A methionine lies between the two metal-binding cysteines of the copper chaperone CopZ from Eubacteriales, at the start of a helix. This region is the target of an antibody Fv, whose residues are numbered sequentially along each chain. All structures and effects on binding described here come from computation, not experiment.

Target sequence: MIKTTVKIDGMMCGMCEAHVCDAIRKAVPSAKKVKASRSKKEATFLTEDAVDASLLEAAIKDIGYDYLGAESETYKKRGLFG

Starting design: VH: EVQLLESGGGLVQPGGSLRLSCAASGFNIEENYMSWVRQAPGKGLEWVSAIFYYSGFQYYADSVKGRFTISRDNSKNTLYLQMNSLRDEDTAVYYCAKEEVRNPDDQSYDWGQGTLVTVSS VL: DIQMTQSPSSLSASVGDRVTITCQASQDIEDFLNWYQQRPGKAPKLLIFEASRLETGVPSRFSGSGSGTDFTFTISSLQPEDIATYYCQQSYDYTLTFGQGTKLEIK

Predicted starting complex, target first:
Amino acid sequence: MIKTTVKIDGMMCGMCEAHVCDAIRKAVPSAKKVKASRSKKEATFLTEDAVDASLLEAAIKDIGYDYLGAESETYKKRGLFG
Amino acid sequence: EVQLLESGGGLVQPGGSLRLSCAASGFNIEENYMSWVRQAPGKGLEWVSAIFYYSGFQYYADSVKGRFTISRDNSKNTLYLQMNSLRDEDTAVYYCAKEEVRNPDDQSYDWGQGTLVTVSS
Amino acid sequence: DIQMTQSPSSLSASVGDRVTITCQASQDIEDFLNWYQQRPGKAPKLLIFEASRLETGVPSRFSGSGSGTDFTFTISSLQPEDIATYYCQQSYDYTLTFGQGTKLEIK
């Protein structure tokens, strides 16, 4: 699993967090555990494969927020049931 | 100048349907968070539904989910609320509202005059 | 849904008085709290957003404070034109829940 963190500015309210999450789910249908945080200025999600940064940039800019970049890292579940 | 003009309210029996319209001028509804808020006679304000700028993603209060549909026609600069399976508790004045939520320094709210929906036998 | 509880439900005060209204959220909503004024027969008007920030054109006698679950709205010197019902509203999530309102009258 790959964890991607997208840095985003312009989320002014909790409604904006839901908006960003739904935009990411639409752009990346395979994304799991999609979360957004106004206070952290970021959204995070999990995929099996790397996601093109230009896809993420377009998804965020097209719905009216500022894309500040994205970083990805290898993600491993913890525990025997995962 | 921002203006919001609601219409389409009226008297309807339980189980009936109505479609509300909100004609907007002075701004582009596609670029704004648009919402419906209602107020039952003598009661407080209740958020009903919203549609997000650009994406057109739609959100609903639990009390109306599955019965009401928000939509917009960007070419007519008009917001809509399709209300189906109406109940007595849906009786209210329905306001259209424009909310600026992207400007960190000014989060202006503009409201229409409201349109009355009465659900009664 | 996040529940918003206002206190008091109504009050009467004299011109020049300091008026205080409180609002309590059922969970932590950070500073995502708005205050509205609704005059009889009129649409609501936003006065305060983000708990303490005045909307453009709102007189400085209006103010707000608080964060988390407890919020306060204040009119420092009540004017005759301030007769209205006042509502708090959480803007923390998209359900945008309002308080039940506080009816303010002038003696």
């Amino acid at each position: 699993m790959i964890k991607t963190t997208v840095k985003i500015d312009g989320m002014m309210c909790g409604m904006c967090e839901a908006h960003v999450c739904d935009a990411i789910r639409k752009a990346v249908p395979s994304a799991k555990k999609v979360k957004a945080s106004r206070s952290k200025k970021e959204a995070t999600f999990l995929t099996e494969d790397a996601v093109d940064a230009s896809l993420l940039e377009a998804a965020i800019k097209d719905i009216g927020y500022d894309y500040l970049g994205a970083e990805s890292e290898t993600y491993k579940k913890r525990g025997l049931f995962g | 100048e921002v203006q919001l003009l609601e219409s389409g309210g009226g008297l309807v029996q339980p189980g009936g349907s109505l479609r509300l319209s909100c004609a907007a001028s002075g701004f582009n509804i596609e670029e704004n968070y648009m919402s419906w808020v209602r107020q039952a006679p003598g009661k407080g304000l209740e958020w009903v539904s919203a549609i997000f700028y650009y994406s057109g993603f739609q959100y609903y209060a639990d009390s109306v989910k599955g019965r009401f549909t928000i939509s917009r026609d960007n070419s007519k600069n008009t917001l809509y609320l399709q209300m189906n399976s109406l109940r007595d508790e849906d009786t209210a004045v329905y306001y259209c509202a424009k909310e600026e939520v992207r400007n960190p320094d000014d989060q202006s709210y503009d409201w229409g005059q409201g349109t009355l929906v009465t659900v009664s036998s | 849904d996040i529940q918003m509880t206002q206190s008091p439900s109504s009050l009467s005060a004299s011109v020049g008085d300091r008026v205080t209204i409180t609002c309590q959220a059922s969970q932590d909503i950070e500073d995502f709290l708005n205050w509205y004024q609704q005059r009889p027969g009129k649409a609501p008007k936003l006065l305060i957003f983000e708990a303490s920030r005045l909307e453009t054109g709102v007189p400085s006698r209006f103010s707000g404070s608080g964060s988390g679950t407890d919020f306060t709205f204040t009119i420092s010197s009540l004017q005759p034109e301030d007769i209205a019902t006042y509502y708090c509203q959480q803007s923390y999530d998209y359900t945008l829940t309002f308080g039940q309102g506080t009816k303010l009258e002038i003696k």

Each variant is built on and compared with the incumbent, the best design so far, which is initially the starting design.

## Variant 1

What does heavy-chain Y53R, in CDR-H2, do to predicted binding?

Result: Predicted binding is reduced. The tyrosine lies against target H19 and Y65 and hydrogen-bonds to Y65. With arginine, the complex cannot be placed reliably, so the new contacts are unknown. A flexible, charged chain is probably a poor substitute for a ring beside these aromatic residues.

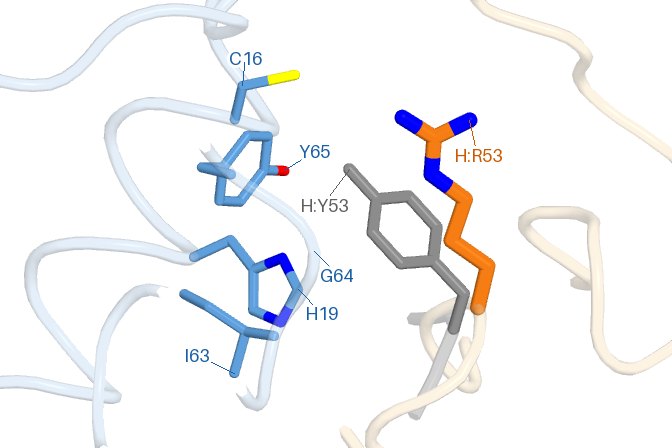
Heavy-chain Y53R near target H19 and Y65, with the old side chain gray, the new one orange and target residues blue. Here and below, any dashes link polar atoms that lie close in one sampled model; the text follows the consensus of the predictions, so the two can differ.

## Variant 2

How does heavy-chain Y59F, which removes a hydroxyl, fare?

Result: The calculation disfavors it. Y59 hydrogen-bonds to target D22, which a phenylalanine side chain cannot do. No dependable pose emerges, but losing that bond is a plausible cause.

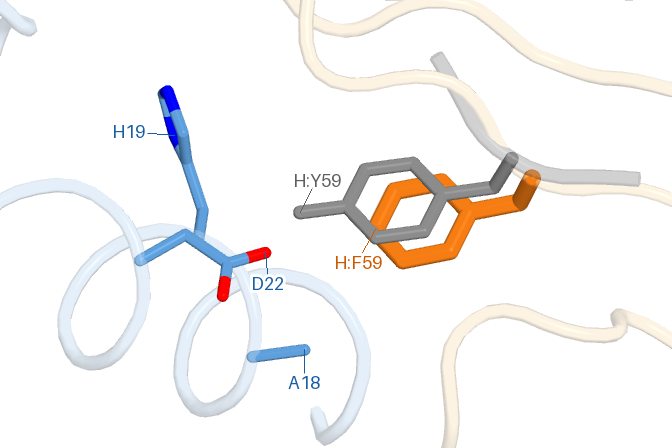
Heavy-chain Y59F overlaid on the earlier pose, near target H19 and D22.

## Variant 3

What follows from heavy-chain F52L, also in CDR-H2?

Result: The variant is expected to be a weaker binder. F52 rests against target M15 and H19, while the leucine variant's placement is uncertain. Leucine is still hydrophobic, but lacks the broad, flat face that likely suits methionine sulfur and a histidine ring.

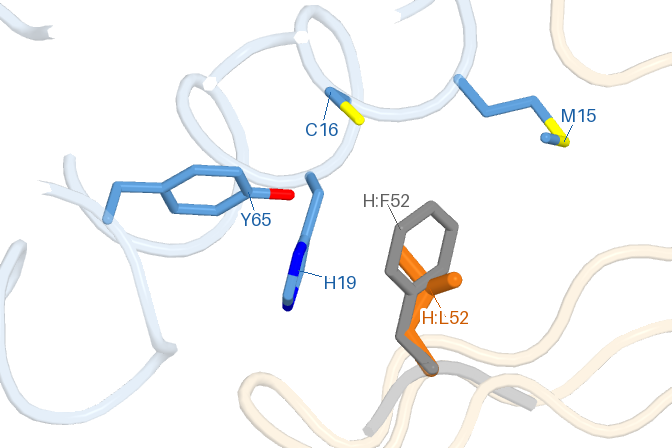
Heavy-chain F52L overlaid on the earlier pose, near target M15 and H19.

## Variant 4

What happens when heavy-chain F57H swaps one ring for another?

Result: By the model, this variant is less likely to bind. F57 covers target H19, D22, A23 and K26 along the helix. Histidine yields no trustworthy pose, perhaps because its smaller, polar ring covers that surface poorly.

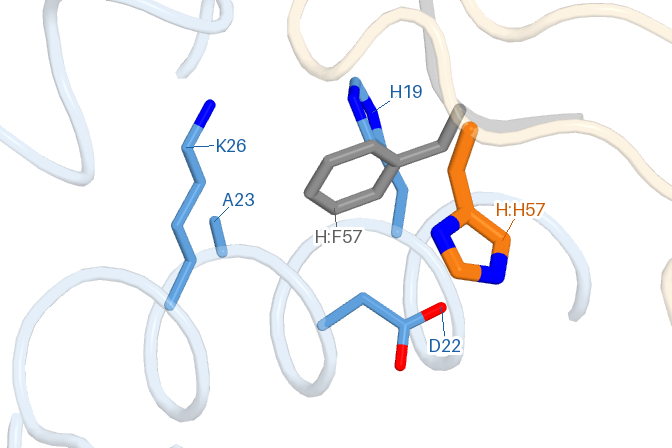
Heavy-chain F57H overlaid on the earlier pose, near target H19, D22, A23 and K26.

## Variant 5

How does the aliphatic option, heavy-chain F57L, compare?

Result: It is predicted to impair binding. The phenylalanine's contacts along the helix again give way to an uncertain arrangement, suggesting that hydrophobicity alone is insufficient here.

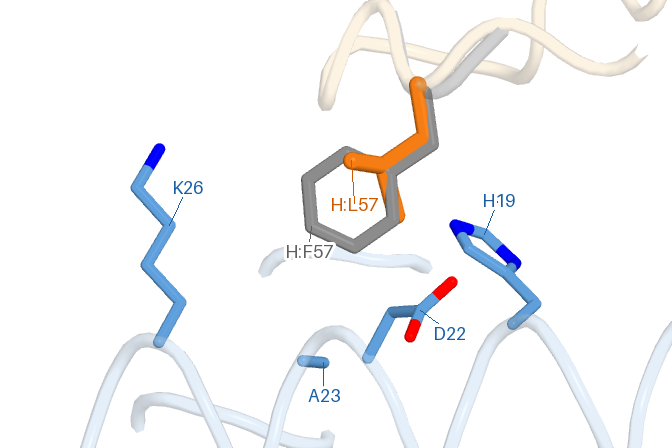
Heavy-chain F57L overlaid on the earlier pose, near target H19, D22, A23 and K26.

## Variant 6

What does a positive charge do in heavy-chain F57R?

Result: Predicted binding is reduced. Arginine could in principle pair with target D22, but target K26 might repel it, and no reliable pose shows either interaction. All three replacements lack phenylalanine's large, nonpolar ring, which may be their shared weakness.

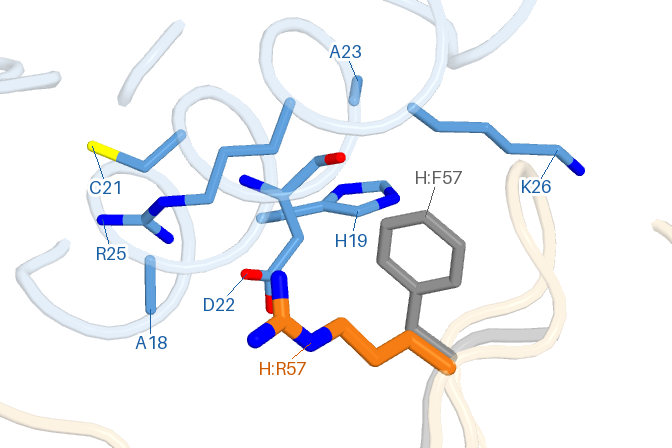
Heavy-chain F57R overlaid on the earlier pose, near target D22, R25 and K26.

## Variant 7

How does light-chain D93I, in CDR-L3, affect the design?

Result: A weaker binder is expected. D93 only grazes target M15, and the isoleucine variant has no well-defined placement. The contacts do not explain the loss, though a branched side chain might constrain the loop.

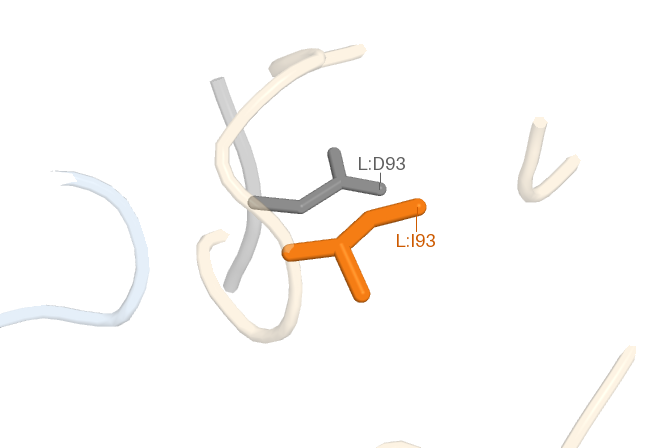
Light-chain D93I overlaid on the earlier pose, with no target residue close enough to draw.

## Variant 8

What comes of pairing heavy-chain F52L with light-chain S91D?

Result: The pair is disfavored by the calculation. The F52 ring beside target M15 and H19 is gone, while S91 has no consistent target contact to lose. The new pose is unreliable. F52L is already unfavorable alone, so the effect of S91D remains unknown.

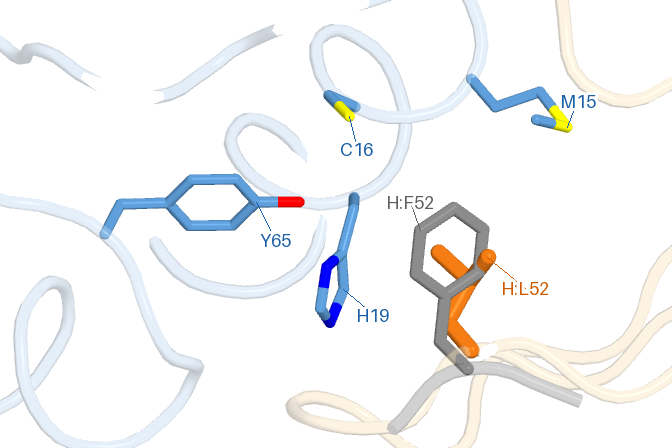
Heavy-chain F52L overlaid on the earlier pose, near target M15 and H19.

## Variant 9

How do heavy-chain F52N and Y59L fare together?

Result: The model makes this variant less likely to bind. It removes both the ring against target M15 and H19 and the hydroxyl bonded to target D22, and its pose is uncertain. Either change could be responsible. The starting design remains the incumbent.

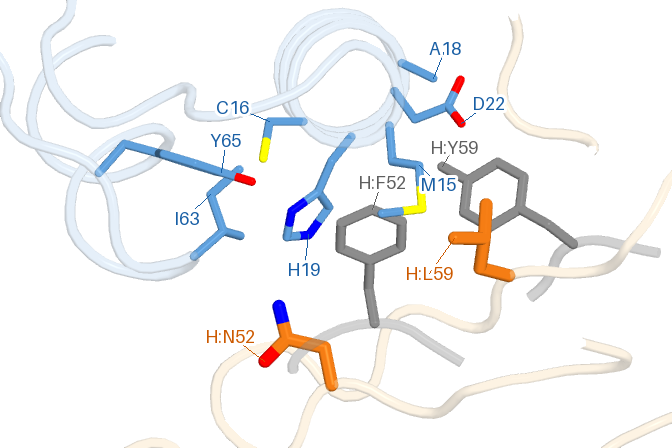
Heavy-chain F52N and Y59L overlaid on the earlier pose, near target M15, H19 and D22.

## Variant 10

What is the effect of light-chain Y92N, in CDR-L3?

Result: Predicted binding is improved, and Y92N is carried forward. Tyrosine and asparagine both merely brush target G14 and M15, so direct contacts do not account for the gain. The smaller residue may let the loop settle more easily.

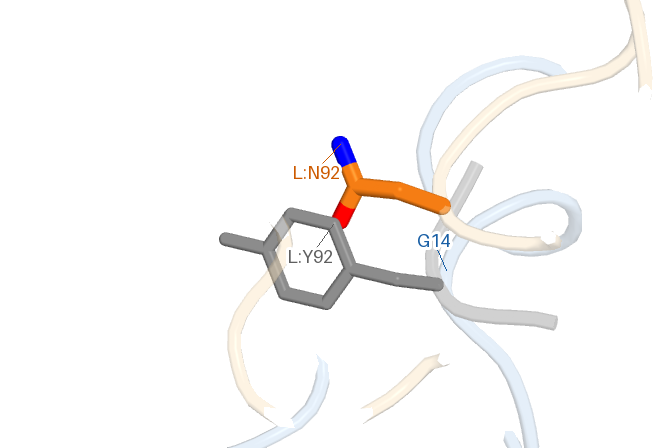
Light-chain Y92N near target G14.

## Variant 11

What happens on adding light-chain D93G and L96M?

Result: This variant is expected to be a stronger binder and becomes the incumbent. G93 lightly touches target G14 and A18 as well as M15, and M96 lies against target M15 as leucine does.

Elsewhere, heavy-chain Y59 gains contact with target M15, light-chain S91 forms a hydrogen bond between its backbone and that of M15, and light-chain Y94 hydrogen-bonds to target R25. Glycine's backbone freedom and methionine's pliable side chain may help the loop fit, but neither mutation can be credited alone.

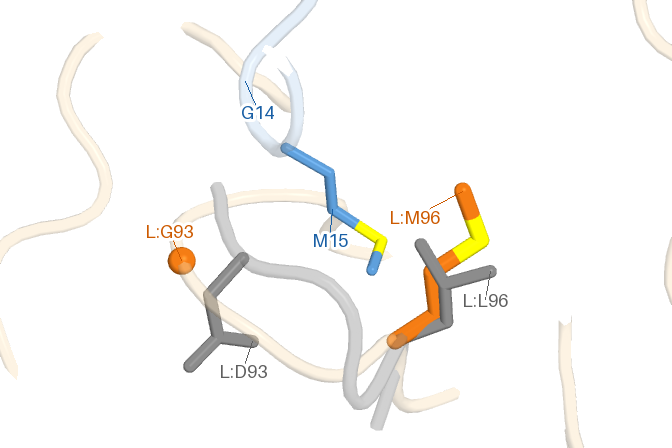
Light-chain D93G and L96M near target G14 and M15.

## Variant 12

How does the reversion light-chain N92Y behave in this background?

Result: It is predicted to impair binding greatly. N92 only skims target G14, whereas Y92 makes a backbone hydrogen bond with target M15. However, light-chain S91 loses its own bond to M15, and heavy-chain Y59 loses contact with that residue. A potentially repulsive approach of light-chain E30 to target E17 also disappears, without rescuing the variant. The bulky tyrosine seems to shift how the loop meets the target, so N92 stays.

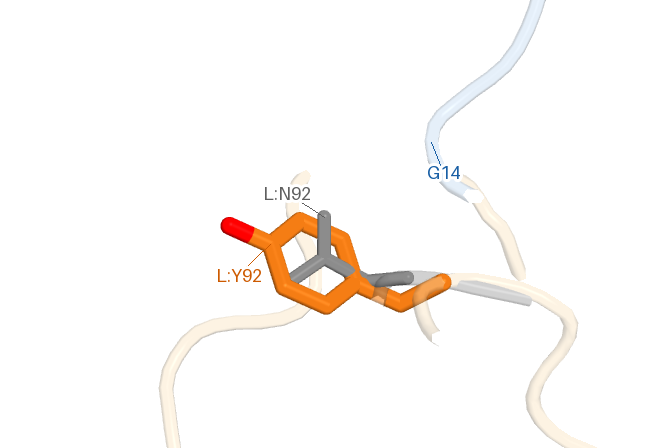
Light-chain N92Y near target G14.

## Variant 13

What does heavy-chain Y53R do alongside the altered CDR-L3?

Result: The calculation strongly disfavors it. The tyrosine's packing on target H19 and Y65 and its hydrogen bond to Y65 again give way to an unreliable pose. The light-chain mutations apparently cannot compensate.

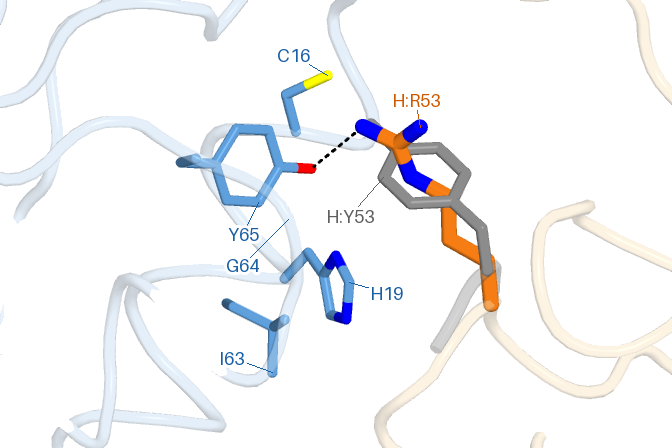
Heavy-chain Y53R near target H19 and Y65.

## Variant 14

How does heavy-chain Y33N, in CDR-H1, fare?

Result: A much weaker binder is expected. Y33 presses against target M15, and with asparagine no credible placement is found. A short, polar side chain probably leaves the methionine poorly covered.

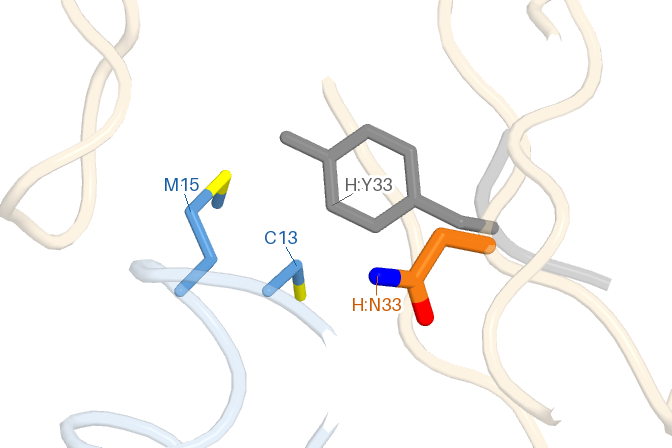
Heavy-chain Y33N near target C13 and M15.

## Variant 15

What does heavy-chain Y33F do at the same position?

Result: Predicted binding is greatly improved, and the mutation is kept. Phenylalanine preserves the contact with target M15. The tyrosine hydroxyl has no evident hydrogen-bond partner on the target, so removing it may avoid the cost of burying a polar group. Together with Y33N, this suggests that the ring is what matters.

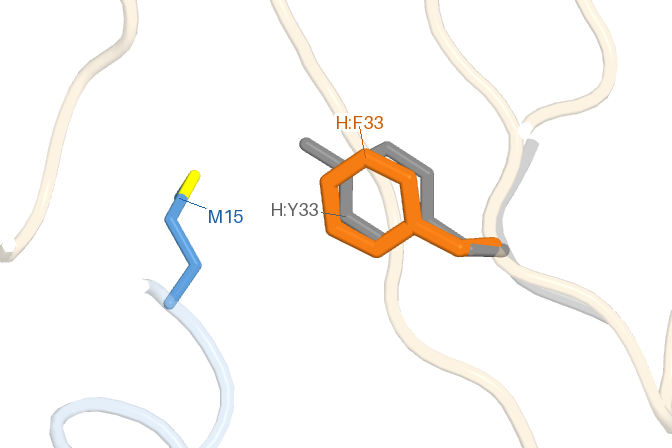
Heavy-chain Y33F near target M15.

## What the target wants

The best design carries heavy-chain Y33F and light-chain Y92N, D93G and L96M. It has a confidently modelled interface and is expected to be a much stronger binder than the starting design.

Final design: VH: EVQLLESGGGLVQPGGSLRLSCAASGFNIEENFMSWVRQAPGKGLEWVSAIFYYSGFQYYADSVKGRFTISRDNSKNTLYLQMNSLRDEDTAVYYCAKEEVRNPDDQSYDWGQGTLVTVSS VL: DIQMTQSPSSLSASVGDRVTITCQASQDIEDFLNWYQQRPGKAPKLLIFEASRLETGVPSRFSGSGSGTDFTFTISSLQPEDIATYYCQQSNGYTMTFGQGTKLEIK

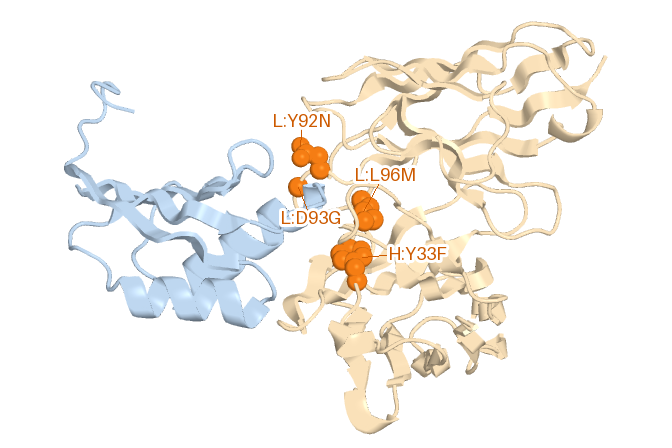
The final complex, with the target pale blue, the binder pale orange and the mutated side chains as orange spheres.

The predictions favor a hydrophobic enclosure for target M15, formed by heavy-chain F33, F52 and Y59 and light-chain M96. Along the target's H19 to K26 stretch, they favor phenylalanine at heavy-chain 57. Tyrosine is preferred at heavy-chain 53 and 59, where it hydrogen-bonds to target Y65 and D22. In light-chain CDR-L3, they favor compact N92, and G93 together with M96.

The final model also has heavy-chain S55 hydrogen-bonded to target H19, and salt bridges from light-chain D31 and E50 to target R38, though no variant tests these positions.

The calculations argue against giving up the rings at heavy-chain 33, 52, 53 and 57, and against tyrosine at light-chain 92 or isoleucine at light-chain 93. Hydroxyls need judging individually: the predictions favor keeping the one on heavy-chain Y59, which has a partner on the target, and dropping the one on heavy-chain Y33.